# Reading a minibinder interface on a histidine phosphatase family protein

The surface this binder covers is mostly loops, with basic side chains in one area, an acidic helix in another, and several aromatic rings to rest against. It belongs to a histidine phosphatase family protein from a Pseudobdellovibrionaceae bacterium.

The target sequence: MYKLSNRYIIHKYLGKFWLMVILLFRHGHKTFSIDNDPALSSKGFEQAQNLPQMIADKKIPLATHCWVSEKKRTFQTLEKAIEQHHMTTYKKSVLNYREADENSAQFRNRIQKFLRELGARAKETEIHYVCTHYDWIEEALTLIDCDKDLNSYEYANWSPGQYMVLDLVDQNTYKLLNKGSL

The starting design, a helical minibinder of 69 residues: QRGFTRQEAQDLFDLYLEKRGGSLDDRDIFELREKFREAFRRQPDRILDAFENPDRPDLAEIDALIAQV

Backbone model:
């Protein structure tokens, strides 16, 4: 079989010289709890266990870098793939859902800063997983330009364990390649 | 009364959808979420009271609040 790197697949897919692909995940199903940091539920762990097989089946491209929030459920969602493929993993408070003492402008500002800094890596044709929370994703998708209306009913629903595959085609401009579920 | 975050509202909506059951298409889910958010914004204490027992939320109360939107 001809070996294809993720970079090669991305170039063929998009016809661009420089490509960064971001897989934006909402964490898997969690327990409903008054706990400040609930873990994935059994359903959430089933979703997390699907990721390695989806990579093997070429439904989800392999990443080398993972970004997770400080909430354990975001790491747990990606954990099996991280371990199997030895992915470099960053735990960042910037990926937390909106904090109780944080206003909307502060929340948007840290999300925008993260997206800008991640986009600055675009010259390396990397694939990144970003696992975070519903409100973070909803806000982030209002901050980018995209070839699809990400706020339409077709794309705005985010069940636990859903993801988008986003191609960074310019500084703040993305192309939606796919939306799926773990 | 304290402010409720978008994340808190979404967690309750996810639970409502789960307990409600049935099969909704994307448009129906989208519209129901927007009505739930508005119902929650208008009457947060009644929505929260409806989830007092998260294993058996008061679905009829939530439906009634959504219908007022």
């Amino acid at each position: 079989m001809y070996k294809l790197s993720n970079r090669y697949i991305i170039h063929k897919y998009l016809g661009k010289f420089w490509l960064m692909v971001i897989l934006l995940f909402r964490h898997g199903h969690k327990t409903f709890s008054i706990d400040n940091d609930p873990a994935l539920s059994s359903k959430g762990f089933e979703q997390a266990q699907n990721l390695p097989q989806m990579i093997a089946d070429k439904k989800i491209p392999l990443a080398t870098h993972c970004w997770v929030s400080e909430k354990k459920r975001t790491f747990q969602t990606l954990e099996k793939a991280i371990e199997q493929h030895h992915m470099t993993t960053y735990k960042k408070s910037v990926l937390n859902y909106r904090e109780a003492d944080e206003n909307s402008a502060q929340f948007r500002n840290r999300i925008q800063k993260f997206l800008r800094e991640l986009g600055a890596r675009a010259k390396e044709t990397e694939i990144h997983y970003v696992c975070t929370h519903y409100d973070w994703i909803e806000e982030a998708l209002t901050l980018i330009d995209c070839d699809k209306d990400l706020n339409s009913y077709e794309y705005a629903n985010w069940s636990p364990g859903q993801y988008m595959v986003l191609d960074l085609v310019d500084q703040n401009t993305y192309k939606l390649l796919n939306k799926g579920s773990l | 009364q304290r402010g409720f975050t978008r994340q808190e509202a979404q967690d309750l909506f996810d639970l409502y959808l789960e307990k409600r059951g049935g099969s909704l298409d994307d448009r129906d889910i989208f519209e129901l979420r927007e009505k739930f958010r508005e119902a929650f914004r208008r009457q947060p204490d009644r929505i929260l009271d409806a989830f007092e027992n998260p294993d058996r939320p008061d679905l009829a109360e939530i439906d009634a609040l959504i219908a007022q939107v």

All structures and outcomes here are computed estimates that would need confirming by experiment.

The binder's first helix reaches the target's basic Arg26 and Lys30, its acidic Asp135, Glu138 and Glu139, and its Phe32. The second helix lies against target Tyr134, Tyr153, Ala156 and Asn157. Each mutant is made from, and compared with, the best design so far, called the working design. Swaps always name binder positions.

## 1. E18T, F30T and R33M

In the model, do E18T, F30T and R33M tighten or loosen the complex? They loosen it greatly.

In the starting binder, Glu18 hydrogen-bonds to target His29, Phe30 rests on target Tyr153 and Ala156, and Arg33 hydrogen-bonds to target Tyr134 and Asn157. The mutant cannot be placed reliably. Shorter side chains and the loss of arginine's polar tip may remove too much at once.

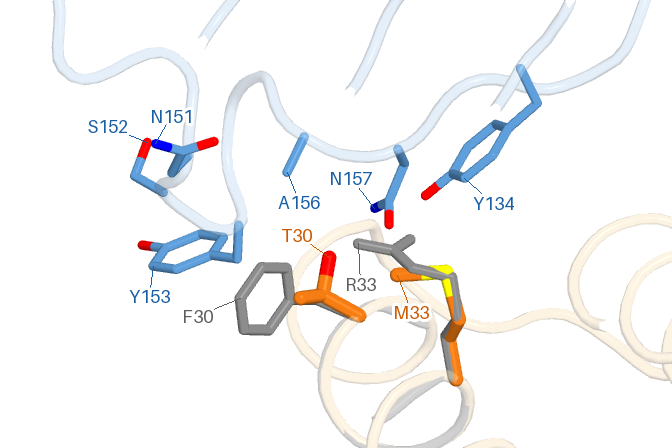
F30T and R33M overlaid on the earlier pose near target Tyr134, Tyr153 and Asn157, with old side chains gray, new ones orange and target residues blue. Only one of the repeated predictions is pictured each time, with dashes for its possible hydrogen bonds; the text goes by what most predictions agree on, which may be fewer bonds.

## 2. D11Y, F30I and R37K

Is the mutant with D11Y, F30I and R37K a gain or a loss for binding? A large predicted loss.

No trustworthy pose emerges. Tyrosine lacks the charge that pairs binder Asp11 with target Lys30, and isoleucine offers no ring to target Tyr153. Lysine stays positive but may not reach both target Tyr134 and Glu138 as binder Arg37 does. Any of these could contribute.

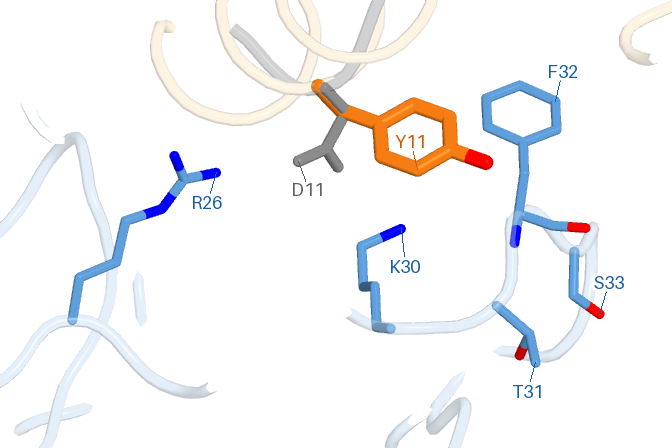
D11Y overlaid on the earlier pose near target Arg26, Lys30 and Phe32.

## 3. D26E and R37M

Do D26E and R37M undermine what the working design does well? Yes, severely, according to the prediction.

Binder Asp26 touches target Tyr153 and makes a backbone hydrogen bond with target Asn157; where glutamate would sit is uncertain, since the mutant has no dependable pose. Methionine cannot replace the salt bridge from binder Arg37 to target Glu138, which may be the greater disturbance.

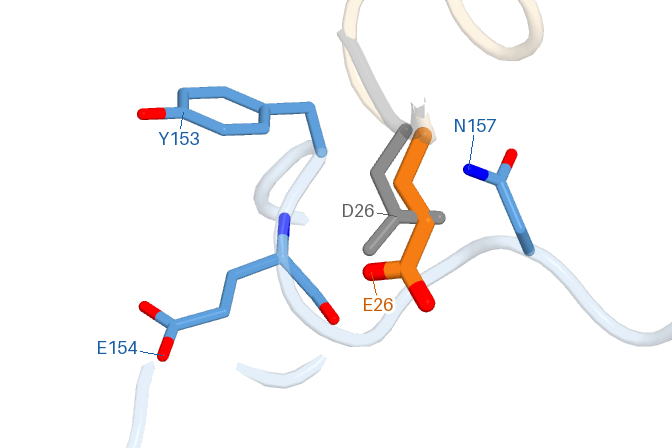
D26E overlaid on the earlier pose near target Tyr153, Glu154 and Asn157.

## 4. L12N and D14S

Do L12N and D14S make the modelled complex tighter or looser? Looser, so the starting design stays.

The binder settles differently. Its Leu12 lies against target Phe32, whereas Asn12 hydrogen-bonds to that residue's backbone and touches target Ile34. Binder Ser14 holds no lasting contact in place of the salt bridge from Asp14 to target Arg26. The new contacts apparently do not repay the lost ones.

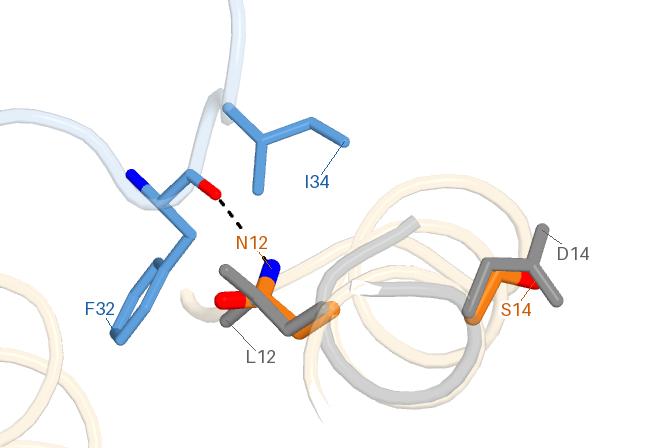
L12N and D14S near target Phe32 and Ile34, with the old binder overlaid on the new pose.

## 5. Q7E and E52A

Would you call Q7E with E52A a gain or a loss? A large predicted gain, and both swaps enter the working design.

Like the glutamine, binder Glu7 sits against target Tyr97 and Asp135 and hydrogen-bonds to the backbone of target Tyr134 and Asp135. It also reaches target His133. A carboxylate accepts backbone hydrogen bonds well, which may outweigh the like charge on Asp135. Binder position 52, in the third helix, makes no lasting contact either way, so Glu7 is the likelier cause, though it is not isolated.

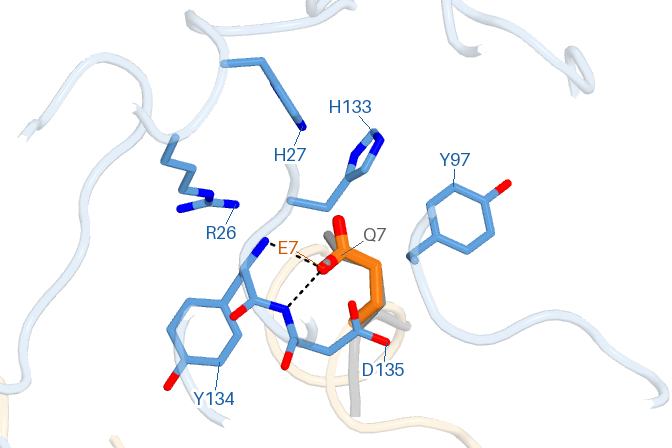
Q7E among target Tyr97, His133, Tyr134 and Asp135.

## 6. Q1N, E8R and A64R

Do Q1N, E8R and A64R undermine the working design or build on it? They build on it in the model, and all three are carried forward.

None of these positions holds a steady target contact, before or after. Elsewhere, binder Asp11 gains a salt bridge with target Arg26, and binder Asp14 comes against target Pro160. The effect looks indirect, and the contacts do not reveal which swap produces it.

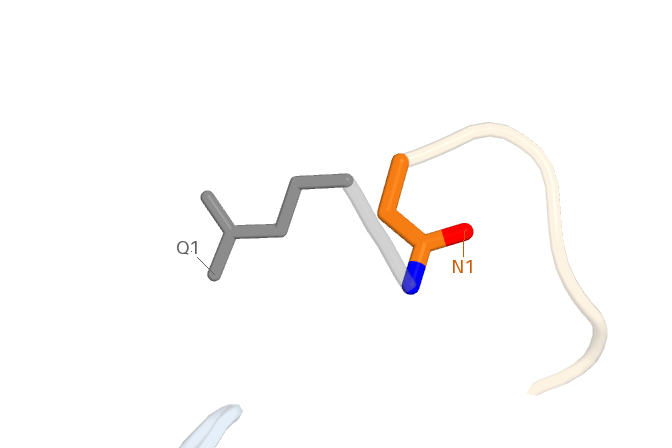
Q1N, with the old binder overlaid on the new pose and no target residue near enough to draw.

## 7. D14Q and F30W

Do D14Q and F30W tighten or loosen the computed complex? They loosen it sharply.

Binder Gln14 still touches target Pro160 but, being neutral, gives up the salt bridge with target Arg26. Binder Trp30 keeps target Tyr153 and loses Ala156. The missing charge is a plausible cause, although packing changes alongside it.

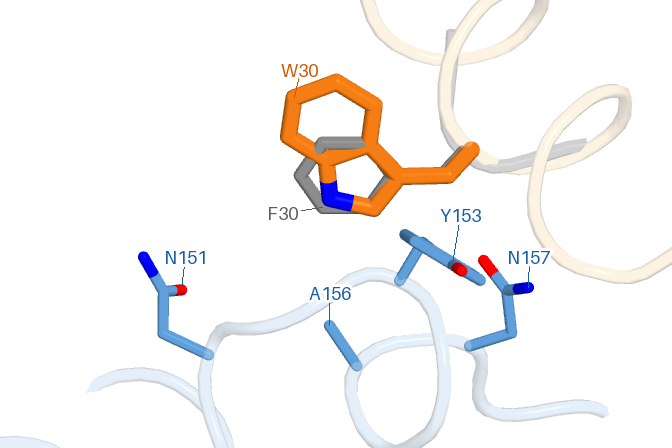
F30W beside target Tyr153, Ala156 and Asn157.

## 8. E7Q and D26E

What of E7Q with D26E: gain or loss? A large loss in predicted binding.

Back as glutamine, binder residue 7 stays against target Tyr97 and Asp135 but loses His133 and the backbone hydrogen bonds. Binder Glu26 leaves target Tyr153 and adds hydrogen bonding to Asn157. The result supports a preference for glutamate at position 7. Glutamine does make those backbone bonds in the starting design, so perhaps it simply holds them less securely.

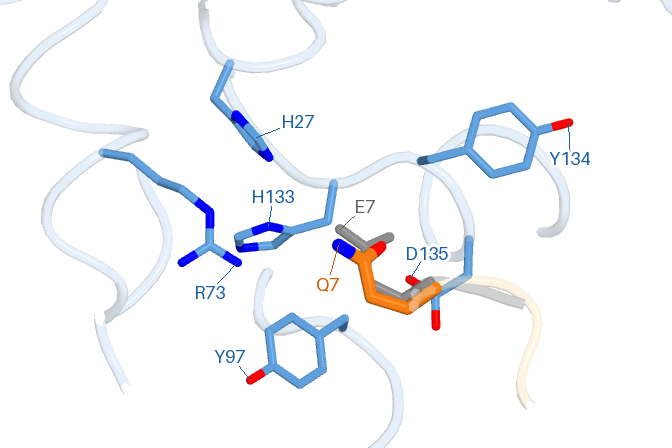
E7Q among target Arg73, Tyr97, His133, Tyr134 and Asp135.

## 9. R6A and E18K

Do R6A and E18K undermine the working design? Yes, predicted binding weakens.

Binder Arg6 forms salt bridges with target Glu138 and Glu139, while Ala6 only grazes that helix. Binder Lys18 drops the hydrogen bond that Glu18 makes to target His29, and binder Glu7 slips away from target His133. Both ends of the first helix change, so the blame cannot be divided here.

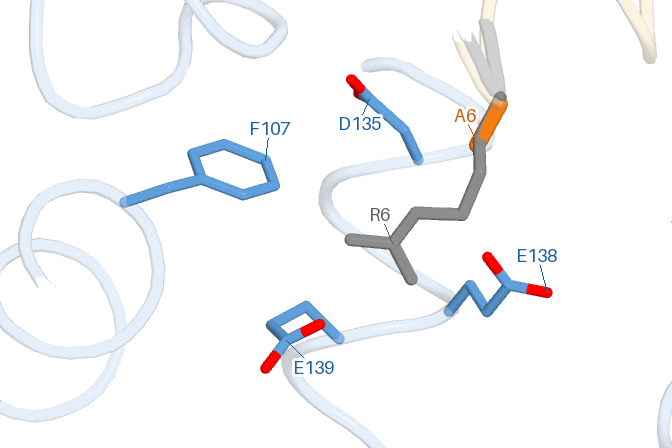
R6A near target Asp135, Glu138 and Glu139.

## 10. E7R, D14A and R37P

Is the modelled complex tighter or looser with E7R, D14A and R37P? Far looser.

The binder has no reliable placement. Arginine reverses the charge where binder Glu7 meets the target backbone, and the other swaps remove the side chains that pair with target Arg26 and Glu138. Proline may also distort the second helix.

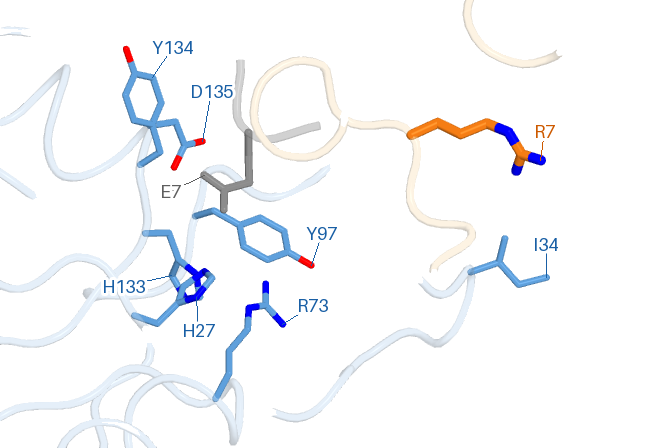
E7R overlaid on the earlier pose near target Arg73, Tyr97, His133 and Asp135.

## 11. R6P and D26E

In your view, are R6P and D26E a gain or a loss? Seemingly neither; the prediction is about level, and the working design stays.

Binder Pro6 merely brushes the acidic helix, giving up the salt bridges to target Glu138 and Glu139. Binder Glu26 again trades target Tyr153 for more hydrogen bonding to Asn157. Binder Glu7 loses target His133, and binder Arg27 loses its hydrogen bond to Tyr153. Unless Glu26 compensates, Arg6 appears dispensable, which casts suspicion on E18K in the ninth mutant.

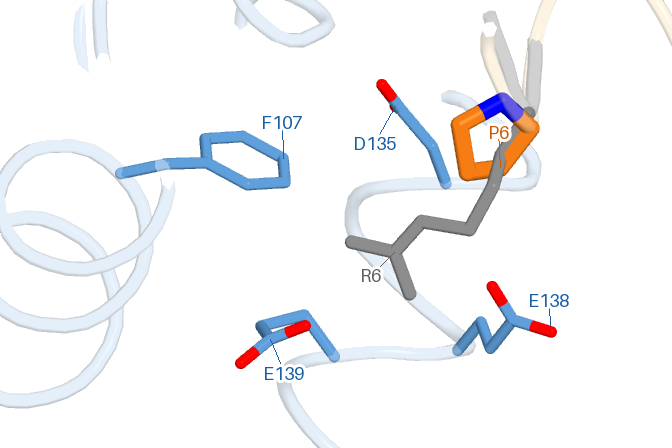
R6P near target Asp135, Glu138 and Glu139.

## 12. F30M, R33H and R37F

Do F30M, R33H and R37F undermine the interface? No, the mutant roughly keeps pace in the model, though it is not adopted.

Binder Met30 retains target Tyr153 without Ala156, and binder His33 hydrogen-bonds to target Tyr134 without Asn157. Binder Phe37 exchanges the salt bridge with target Glu138 for packing against Tyr134. Meanwhile, binder Gln10 gains a hydrogen bond to the backbone of target Trp158, and binder Arg6 leans on Glu138 while losing its bridge to Glu139. The new contacts may offset the losses.

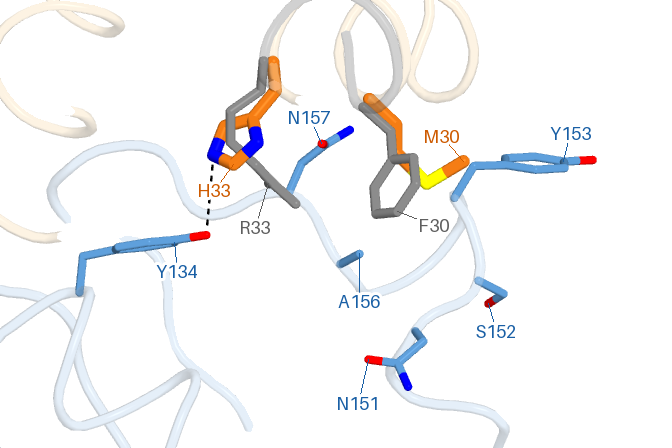
F30M and R33H near target Tyr134, Tyr153, Ala156 and Asn157.

## 13. D26E and F30W

Do D26E and F30W tighten or loosen the complex? Neither; modelled binding is about the same, and the swaps are left behind.

Binder Glu26 again favors target Asn157 over Tyr153, while binder Trp30 touches Tyr153 but not Ala156. Since this pair is tolerated, their earlier partners R37M, D14Q and E7Q become the likelier causes of those losses.

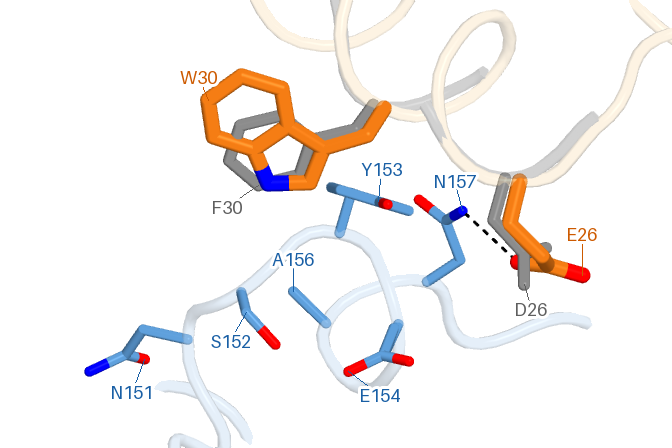
F30W and D26E beside target Tyr153, Ala156 and Asn157.

## 14. L12K, D14S and L15K

Would you expect a gain or a loss from L12K, D14S and L15K? The model gives a large loss.

Binder Leu12 and Leu15 normally cover target Phe32, and binder Asp14 pairs with target Arg26. No convincing pose remains. Charged lysines are probably poor substitutes around a hydrophobic ring, and all three swaps make this helix more positive near a basic part of the target.

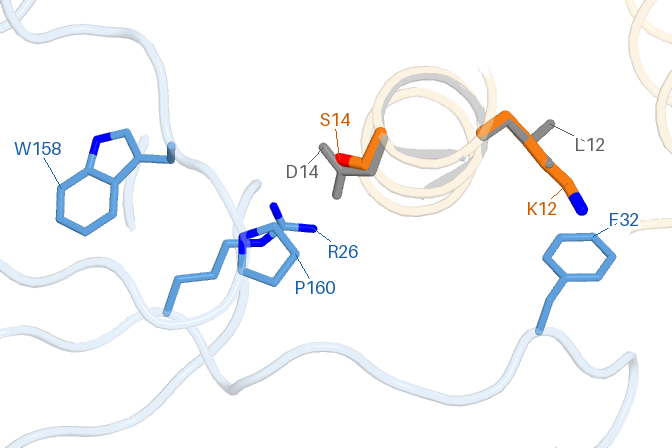
D14S and L12K overlaid on the earlier pose near target Arg26, Phe32 and Pro160.

## 15. R27M, F51L and P54G

Do R27M, F51L and P54G undermine the working design? Yes, predicted binding falls steeply.

Binder Met27 still lies against target Tyr153 but lacks the arginine's hydrogen bond to it. Binder Pro54 rests on target Phe32 and binder Phe51 skims it, whereas neither replacement keeps steady contact. The hold on both aromatic residues may suffer, and glycine could also slacken the binder's loop.

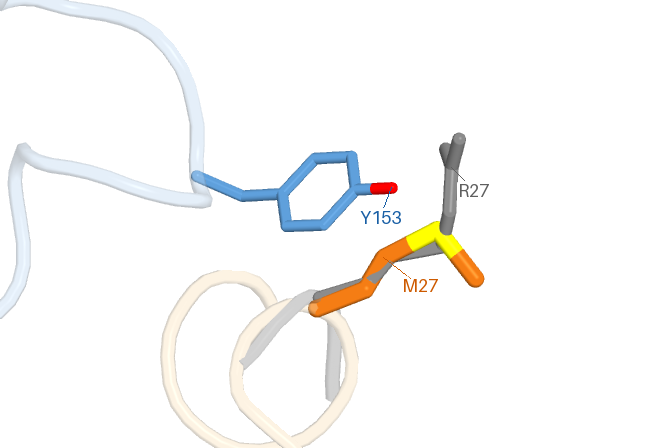
R27M beside target Tyr153.

## 16. D26N and P54A

Do D26N and P54A leave the modelled complex tighter or looser? It is about unchanged, so the working design stands.

Binder Asn26 preserves the packing on target Tyr153 and the backbone hydrogen bond with Asn157, suggesting that charge is unnecessary here. Binder Ala54 still touches target Phe32, as proline does and glycine does not, so a small nonpolar side chain may suffice.

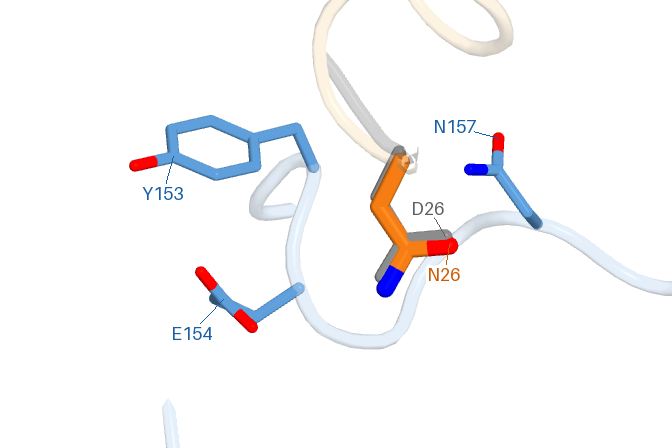
D26N beside target Tyr153, Glu154 and Asn157.

## 17. R27D, I29H and F30Y

Are R27D, I29H and F30Y a gain or a loss? A large predicted loss.

Binder Asp27 touches target Tyr153 without the arginine's hydrogen bond. Binder His29 keeps the isoleucine's contact with target Asn157 and adds a hydrogen bond, while binder Arg33 loses its own bond to that residue. Binder Tyr30 packs as phenylalanine does, and binder Arg37 gains contact with target Tyr134. Losing Arg27 is a reasonable suspect, as in the fifteenth mutant, but it is never tested alone.

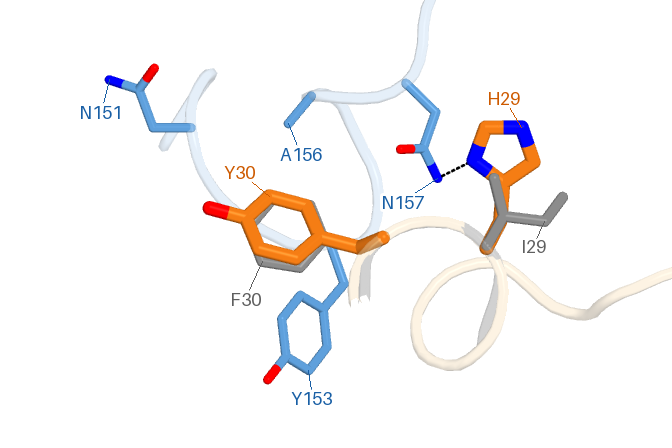
F30Y and I29H near target Tyr153, Ala156 and Asn157.

## What this target wants

The best design overall is the sixth mutant, carrying Q1N, Q7E, E8R, E52A and A64R. It is predicted to bind far better than the start, with a confidently modelled interface.

Its sequence: NRGFTRERAQDLFDLYLEKRGGSLDDRDIFELREKFREAFRRQPDRILDAFANPDRPDLAEIDRLIAQV

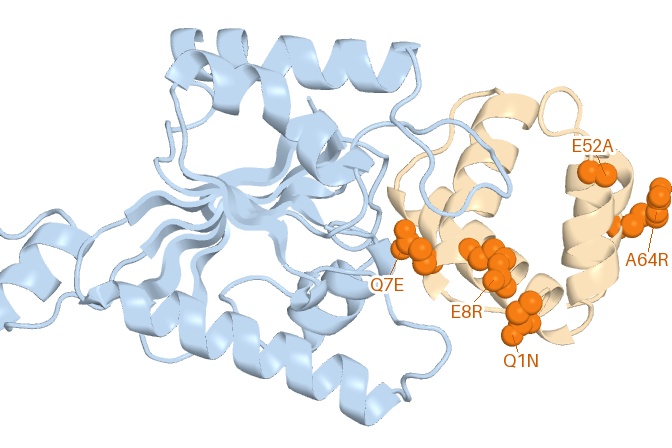
The whole final complex, with the target pale blue, the binder pale orange and side chains that differ from the start as orange spheres.

The predictions favor an acidic face on the binder's first helix: Glu7 against the backbone of target Tyr134 and Asp135, Asp11 and Asp14 toward the basic patch of target Arg26 and Lys30, and Glu18 toward target His29. They also favor nonpolar cover for target Phe32, supplied by binder Leu12, Leu15 and a proline or alanine at position 54.

On the second helix, they favor Arg27 and a sizable hydrophobic side chain at position 30 against target Tyr153. Binder Arg33 and Arg37 suit target Tyr134, Asn157 and Glu138, although histidine and phenylalanine can stand in when combined with Met30. Binder positions 6 and 26 appear more forgiving.

Because the swaps always come in groups, each preference remains an inference. With that caution, the predictions argue against removing the first helix's interface acids, placing polar or charged side chains against target Phe32, replacing binder Arg27, or stripping contacts from the second helix without supplying others.